Q: What surface of the target does this binder cover?

A: The target is a PTS EIIB type-2 domain-containing protein from Eubacteriales, and the 78-residue minibinder lies across a patch of its helices and neighbouring loops. Every structure and binding outcome here is predicted rather than measured.

Q: Here is the target: MGRTVKLMVACGSGIATSTHAASIVQEYMDERKIPISIMTCSVQDLANRLTGCDVILSTAQVSFESGLPVFNGVPLLTGVGDEELLEKLAEKIKEISEKN

And here is the starting binder: SFLNILEEVKRLSDSPYVLTIADKFAIRAKKIGISDRDAIEIALEFLSQIHYQFAQKHPDDYDVLNAVREFMRILRNN

Structure prediction before any mutation:
């Protein structure tokens, strides 16, 4: 049995874009019964909010080395390339979940 | 509005690639209800990324590169 993977969804200083992206991911994973814990923050806070996170999904540029997998979340907000992104994200989450 | 800008892009562009992207932008913006300002900023970021990537792989395809640049220009001017 795999553990619940912790995903940080980071966006720029815009209002609800991280919430929209997080909702899309949550719906996708729920539909496929993939357990996930999703948190949101601004990109400016990201370096201070990584404790316990396994994966980053960011709609803005991440300017530091986190040591974690980073996915580009912009396709979730545009609707172009979002299915491919979600498939790759789900694959990574399952990999992490099964590995420990 | 963002949706009106997308209709202007579709009226002005002959690029099937740009027309497809504009349609997808419109569908997503309606679904998630983001503000016009946020939608424009997100679209510009996405188009800038694909323009760069396309230019790296297909530098001689001027029709697509110019069409994407024109899409960005229309967005910036609104």
């Amino acid at each position: 049995m795999g553990r619940t993977v912790k995903l940080m969804v980071a966006c720029g200083s815009g209002i609800a874009t991280s919430t929209h992206a997080a909702s899309i991911v949550q719906e996708y994973m729920d539909e496929r019964k993939i357990p996930i814990s999703i948190m949101t923050c601004s990109v400016q806070d990201l370096a201070n909010r990584l404790t316990g996170c396994d994966v980053i999904l960011s709609t803005a540029q991440v300017s530091f080395e986190s040591g974690l997998p980073v996915f580009n979340g912009v396709p979730l907000l545009t609707g172009v390339g979002d299915e491919e992104l979600l498939e790759k994200l789900a694959e990574k989450i399952k990999e992490i979940s099964e590995k420990n | 509005s963002f949706l009106n800008i997308l209709e202007e892009v579709k009226r002005l562009s002959d690029s099937p690639y740009v027309l497809t992207i504009a349609d997808k932008f419109a569908i997503r913006a309606k679904k998630i209800g983001i503000s016009d300002r946020d939608a424009i900023e997100i679209a510009l970021e996405f188009l800038s990324q694909i323009h760069y990537q396309f230019a790296q792989k297909h530098p001689d395809d001027y029709d697509v590169l110019n069409a994407v640049r024109e899409f960005m220009r229309i967005l910036r001017n609104n």

The first round is I50F, in binder helix 3, where I50 has no steady contact with the target. If built, would this variant beat the starting design?

A: Probably not; it is predicted to fall short. It has no reliable placement on the target, so contacts cannot explain why.

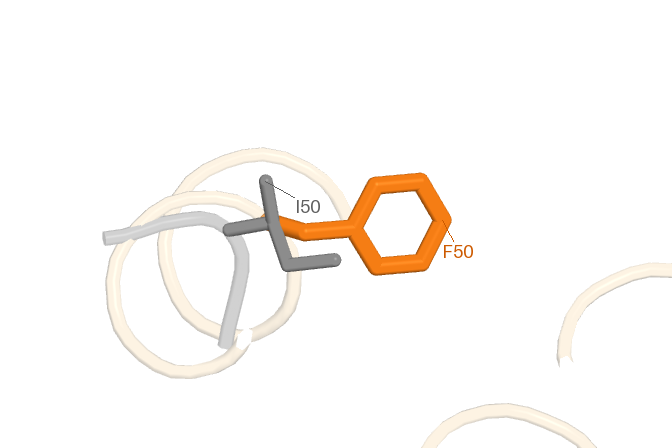
I50F is shown with the old side chain gray and the new one orange; target residues, blue in close-ups, are too distant to appear. In every panel, a dashed line is a polar contact in that particular model; the text counts only contacts that most of the models share.

Q: I32F changes a helix 2 residue that rests against target H20 and L77. I need a binder at least as good as the start. Does this clear that bar?

A: No, it is predicted to fall short, with no convincing bound arrangement. The ring may be hard to accommodate as this particular design sits.

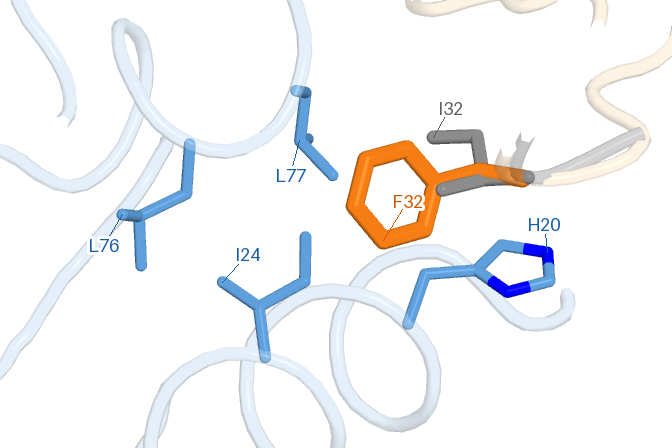
I32F is overlaid on the earlier design's pose, beside target H20, I24, L76 and L77.

Q: F46G removes a helix 3 ring that lies against target V74, T78 and V80. Does it strengthen, weaken or preserve binding?

A: It strengthens it, by this estimate, and becomes the current lead. G46 only grazes target V74, L77 and T78, and the binder shifts. Binder K24 moves from target V80 to G79, binder R28 from target T78 to H20, binder F25 leaves target V80, and binder D38 meets target A16. The bulky ring probably kept helix 3 from settling into a better position.

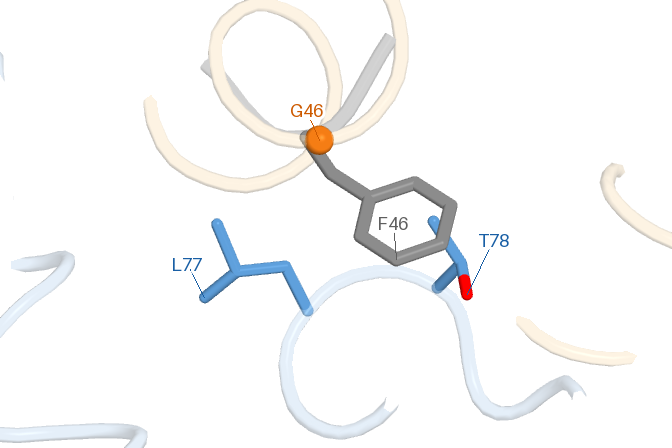
F46G is shown with the old binder overlaid on the new pose, beside target L77 and T78.

Q: Further along helix 3, Q53 just brushes target N72 and V74. Would Q53F beat the current lead?

A: Probably not; its predicted binding is weaker. F53 merely skims target T59, Q61 and V74, so it seems to give up a polar group without burying much of its ring.

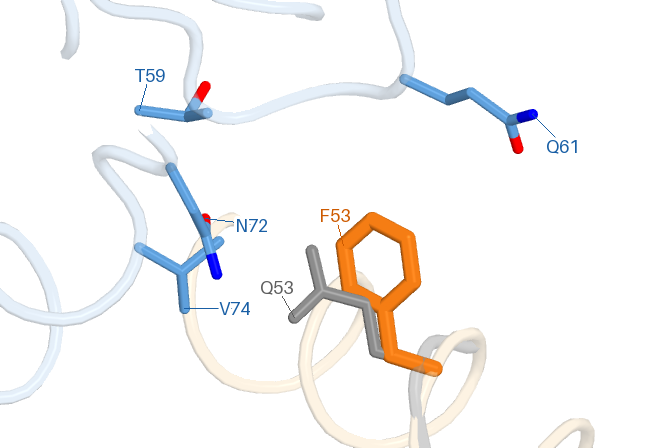
Q53F is shown with target T59, Q61, N72 and V74.

Q: Next is I32N+E45H. In the current lead, binder I32 grazes target H20. E45, in helix 3, fits against target G12, S13, T17 and L77, hydrogen bonding to the backbone of G12 and S13 and the side chains of S13, T17 and T59. Does the pair at least match the lead?

A: No, it is predicted to fall short. N32 makes no steady contact. H45 keeps the packing, but of the hydrogen bonds only that to target T59 survives. Binder R28 also leaves target H20, and binder Q49 leaves target A60. Losing the glutamate's bonds is a plausible cause, though neither mutation is isolated.

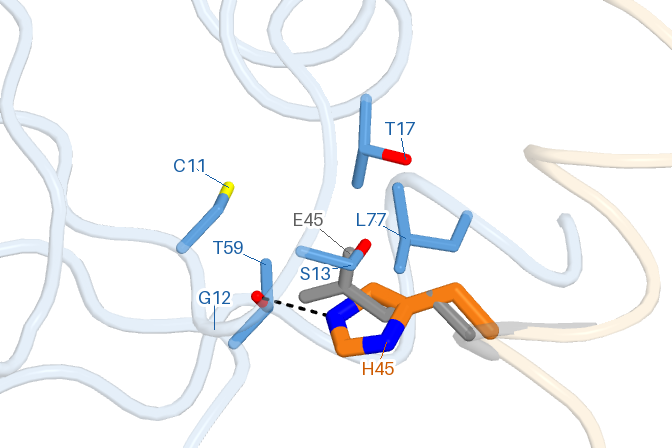
E45H is shown with target C11, G12, S13, T17, T59 and L77.

Q: R28, in helix 2, leans on target H20 and hydrogen bonds to the backbone of L76 and L77. Q49, in helix 3, touches target T59, A60 and V74. What is your estimate for R28G+Q49V?

A: Binding is predicted to weaken greatly, and no dependable pose emerges. Glycine removes the arginine's hydrogen bond donors and may loosen the helix, while valine has less reach than glutamine. Either or both could be responsible.

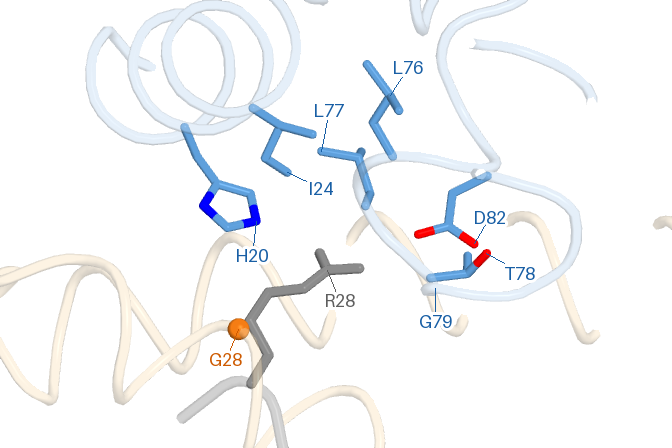
R28G is shown near target H20, L76, L77 and D82.

Q: E45S alone shortens the glutamate that bonds to target G12, S13, T17 and T59. Would that variant outdo the current lead?

A: Probably not; it is expected to bind less well. S45 still hydrogen bonds to target S13 and T17, but loses the backbone bonds, the T59 bond and the packing. A short hydroxyl apparently cannot replace a carboxylate that reaches into the loop and accepts bonds from several directions.

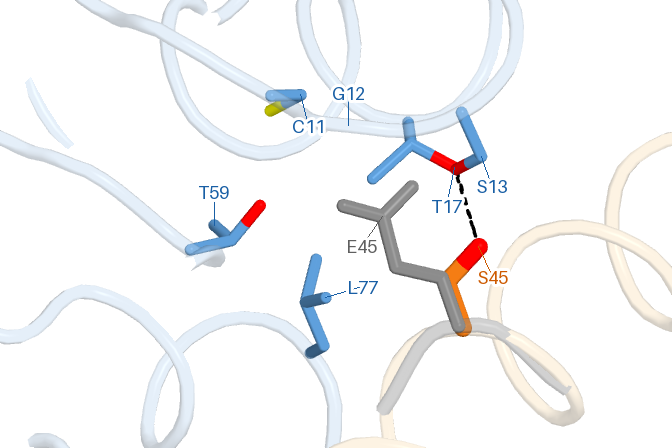
E45S is shown with target C11, G12, S13, T17, T59 and L77.

Q: V68I alters a helix 4 residue with no steady target contact. Is it at least as good as the current lead?

A: Yes, it matches it in the prediction, but is not carried forward. I68 also stays off the target, so the extra carbon probably matters little.

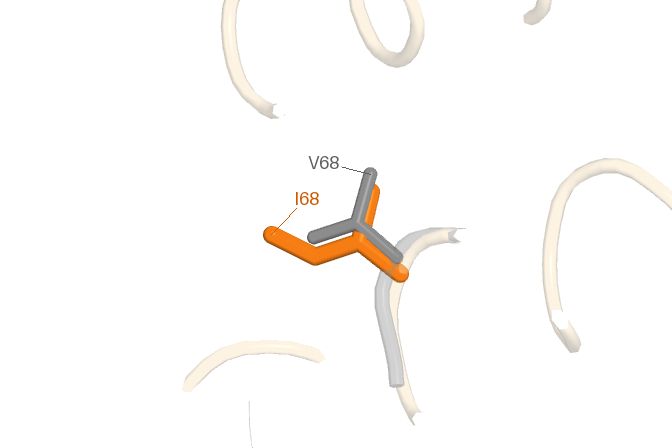
V68I is shown with no target residue close enough to draw.

Q: R28Y replaces the arginine that touches target H20 and bonds to the L76 and L77 backbone. Does binding strengthen, weaken or hold?

A: It weakens, by this estimate. Y28 lies against target T78 and G79 and hydrogen bonds to D82, while binder K24 gains target V80 and binder I32 gains target H20. These apparently do not repay the lost backbone bonds. Arginine suits such a site because carbonyls exposed near a helix end welcome a positively charged donor.

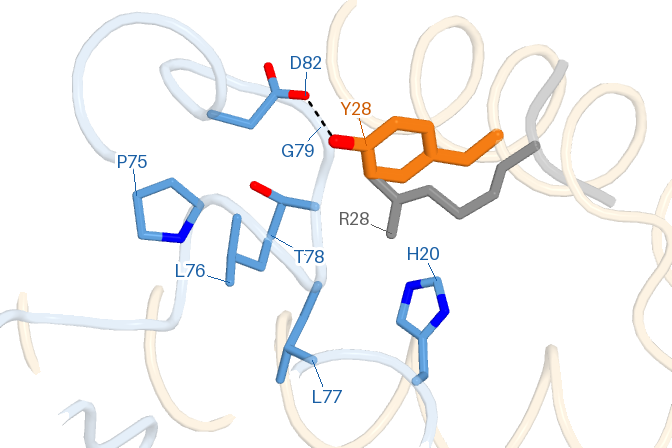
R28Y is shown near target H20, L76, L77, T78, G79 and D82.

Q: I42, in helix 3, nestles against target A16, H20 and L77. If I42K were built, would it beat the current lead?

A: Probably not; it is predicted to fall far short, with no credible docking. The likely problem is a charge placed in a largely nonpolar contact, where lysine would shed water without a compensating partner.

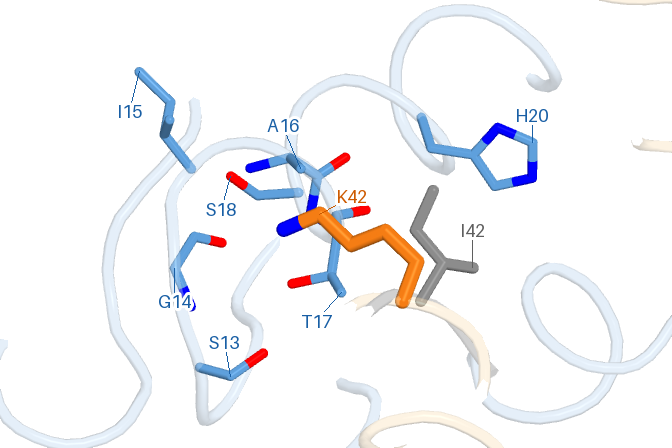
I42K is overlaid on the earlier design's pose, near target S13, A16, T17 and H20.

Q: R28L+I42L changes both the arginine bonded to the target's L76 and L77 backbone and the isoleucine against target A16, H20 and L77. Does it clear the bar set by the lead?

A: No, it misses by a wide margin in the prediction, and its placement is uncertain. A leucine side chain cannot make the arginine's hydrogen bonds, and its branching may fit position 42 differently. This round cannot say whether I42L alone is tolerated.

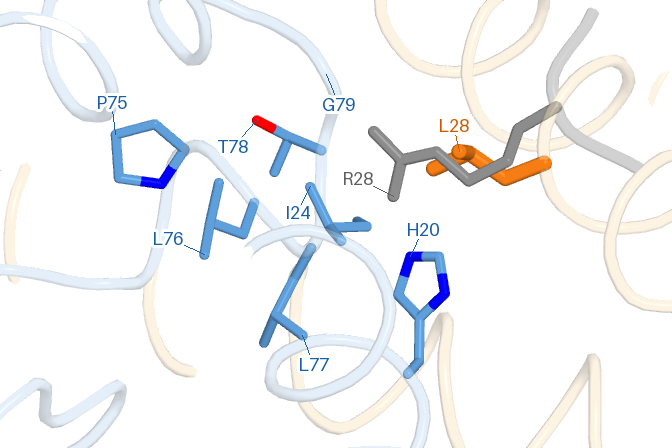
R28L is shown near target H20, I24, L76 and L77.

Q: P16, early in helix 2, has no lasting contact with the target. What does P16E do to binding?

A: It preserves it, by this estimate, and the lead stays unchanged. E16 finds no steady target partner either, which probably explains why the charge is tolerated.

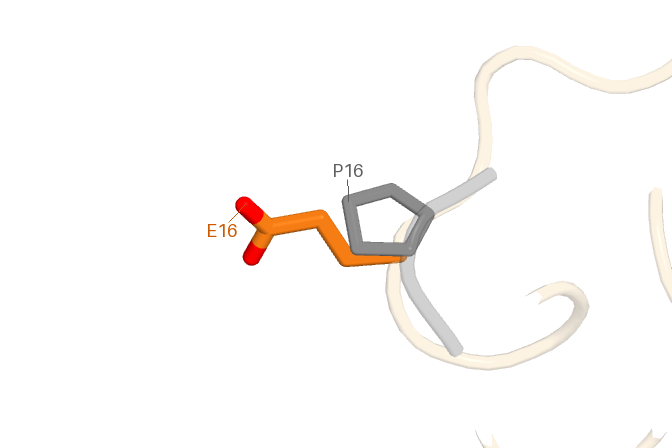
P16E is shown with no target residue within drawing distance.

Q: I21, in helix 2, lightly touches target V80, and binder G46 grazes target V74, L77 and T78. Would I21V+G46S beat the current lead?

A: Probably not; predicted binding is far weaker, with no well-defined pose. Since glycine also outranks phenylalanine at 46, there may be little room for any side chain there. However, I21V could contribute too.

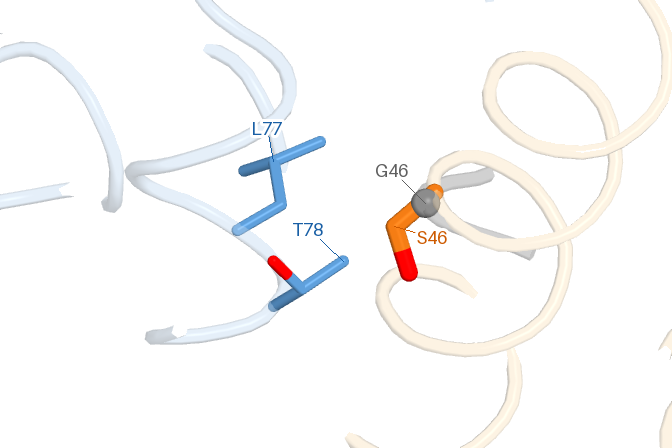
G46S is shown with target L77 and T78.

Q: E41, in helix 3, rests on target G14 and hydrogen bonds to its backbone. Does E41H at least equal the current lead?

A: No, it is expected to fall short. H41 touches and hydrogen bonds to target S13 instead. This suggests that the loop's backbone amides favor a carboxylate here, as they seem to at binder position 45.

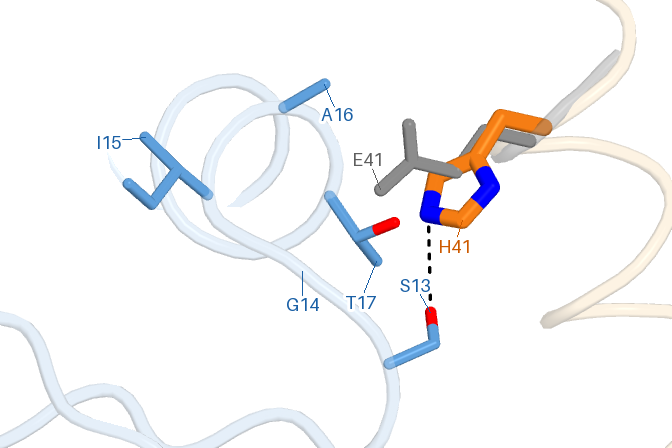
E41H is shown with target S13, G14, I15, A16 and T17.

Q: F25D puts an acid in place of a helix 2 ring that sits against target T78. Is binding stronger, weaker or preserved?

A: Preserved, by this estimate, so the lead keeps F25. D25 only brushes target L77. Binder I21 now meets target T78, while binder R28 loses its bond to the target's L76 backbone. The ring appears dispensable, perhaps because I21 takes over its contact.

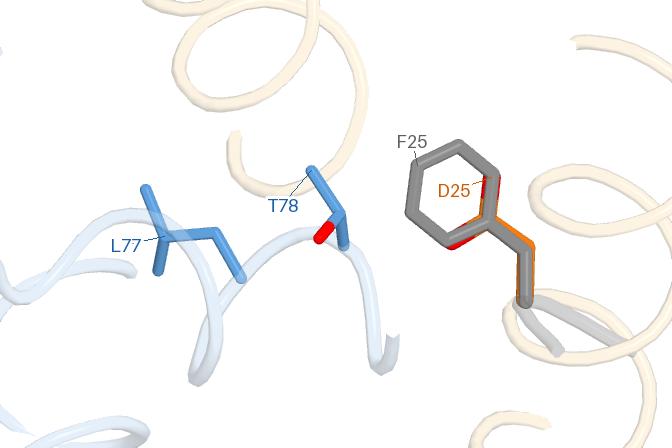
F25D is shown with target L77 and T78.

Q: F25L+I32F changes that same ring on target T78, along with the isoleucine grazing target H20. Would this variant beat the current lead?

A: Most likely, yes. It is predicted to bind better, and both mutations join F46G in the lead. L25 keeps the contact with target T78, while F32 spreads across target H20, S23 and I24. Binder K31 gains a salt bridge to target E27, and binder I34 meets target H20.

The broader coverage of this target helix may explain the gain. Yet I32F alone does worse in the starting design, so the ring's fit probably depends on the shift that follows F46G, on F25L, or on both.

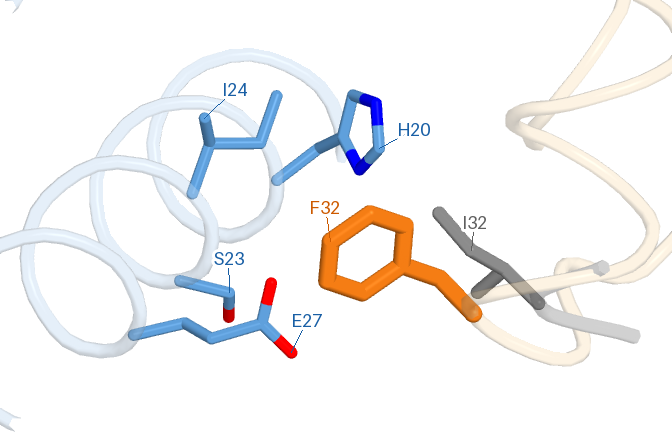
I32F is shown with target H20, S23, I24 and E27.

Q: T20, in helix 2, scarcely reaches target V80. Does T20Q meet the standard of this new lead?

A: Yes, it is predicted to match it, though it is not kept. Q20 settles against target V80, and binder F32 also reaches target E27. These contacts may be too exposed to add much.

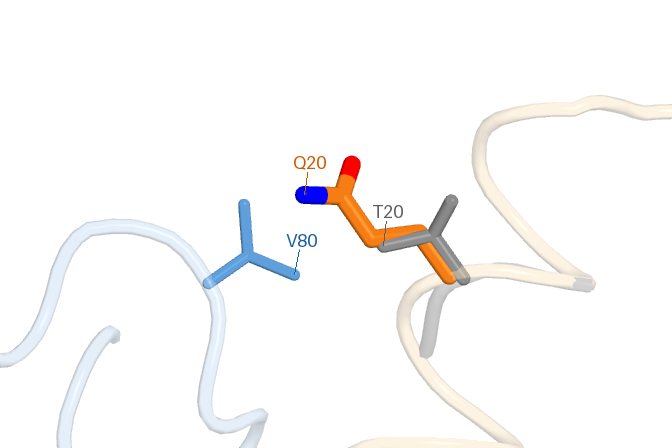
T20Q is shown with target V80.

Q: F32V+E45Y replaces the ring on target H20, S23 and I24, and the glutamate bonded to target G12, S13, T17 and T59. What is your best estimate?

A: The pair weakens predicted binding. V32 has no steady contact, and binder I34 leaves target H20. Y45 still fills its site and bonds to the backbone of target G12 and T59, but no longer bonds to S13 or T17. Both the lost packing and the thinner hydrogen bond network could matter.

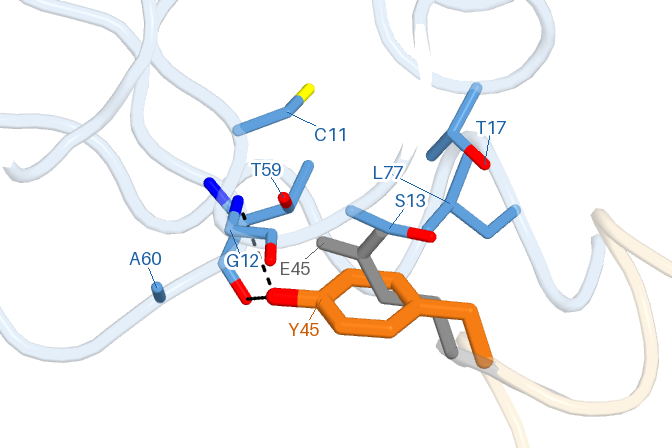
E45Y is shown near target G12, S13, T17, T59 and L77.

Q: In the current lead, I50 of helix 3 lies against target V74 and T78. If I50F were built on this design, would it bind better?

A: Most likely, yes, and by a large predicted margin, making it the current lead. F50 rests on target T78. Binder I21 gains target V80, and binder K24 gains a hydrogen bond to the target's G79 backbone and a salt bridge to D82, while binder I42 loses target L77.

The ring adds no new partner of its own, so it may help by seating helix 2 better. The same mutation does worse in the starting design, where position 50 has no steady contact, which suggests that its value depends on how the binder already sits.

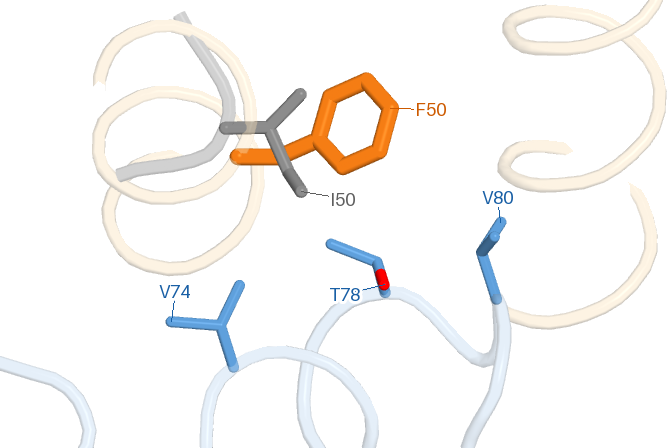
I50F is shown with target V74, T78 and V80.

Q: Which design ranks highest overall?

A: The one carrying F25L+I32F+F46G+I50F. It is predicted to bind far better than the start, with a confidently modelled interface.

Its sequence is: SFLNILEEVKRLSDSPYVLTIADKLAIRAKKFGISDRDAIEIALEGLSQFHYQFAQKHPDDYDVLNAVREFMRILRNN

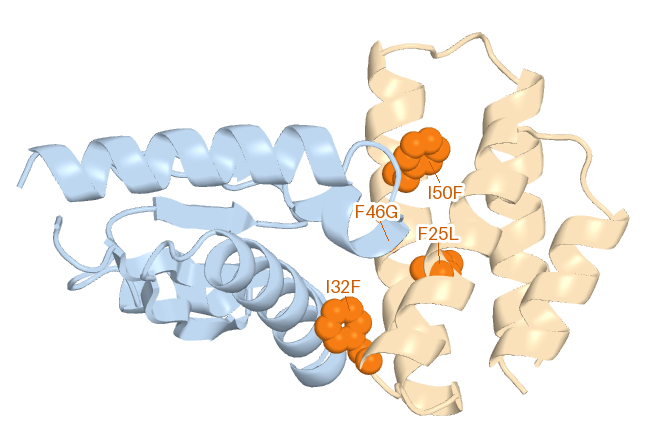
The whole final complex is shown with the target pale blue, the binder pale orange and the side chains that differ from the start as orange spheres.

Q: What does this target want from a binder?

A: The predictions favor polar anchors on binder helices 2 and 3, with closely fitted packing around them. Glutamates at 41 and 45 suit the target's loop from G12 to G14, and arginine at 28 suits the target's backbone around L76. Binder K24 and K31 supply salt bridges to target D82 and E27, though neither lysine is tested by mutation.

For packing, the predictions favor isoleucine at binder position 42 and glycine at 46. With that glycine and L25 present, they favor phenylalanine at 32, against target H20, S23 and I24, and at 50, against target T78. Position 25 is more forgiving, and the mutations at 16, 20 and 68 make little predicted difference.

They disfavor lysine at 42, bulk at 46, a ring at 53, and replacing the anchoring arginine or glutamates, even with residues that make hydrogen bonds of their own. They also disfavor adding the ring at 32 or 50 alone to the starting design, so a large side chain is best judged in the pose it will occupy.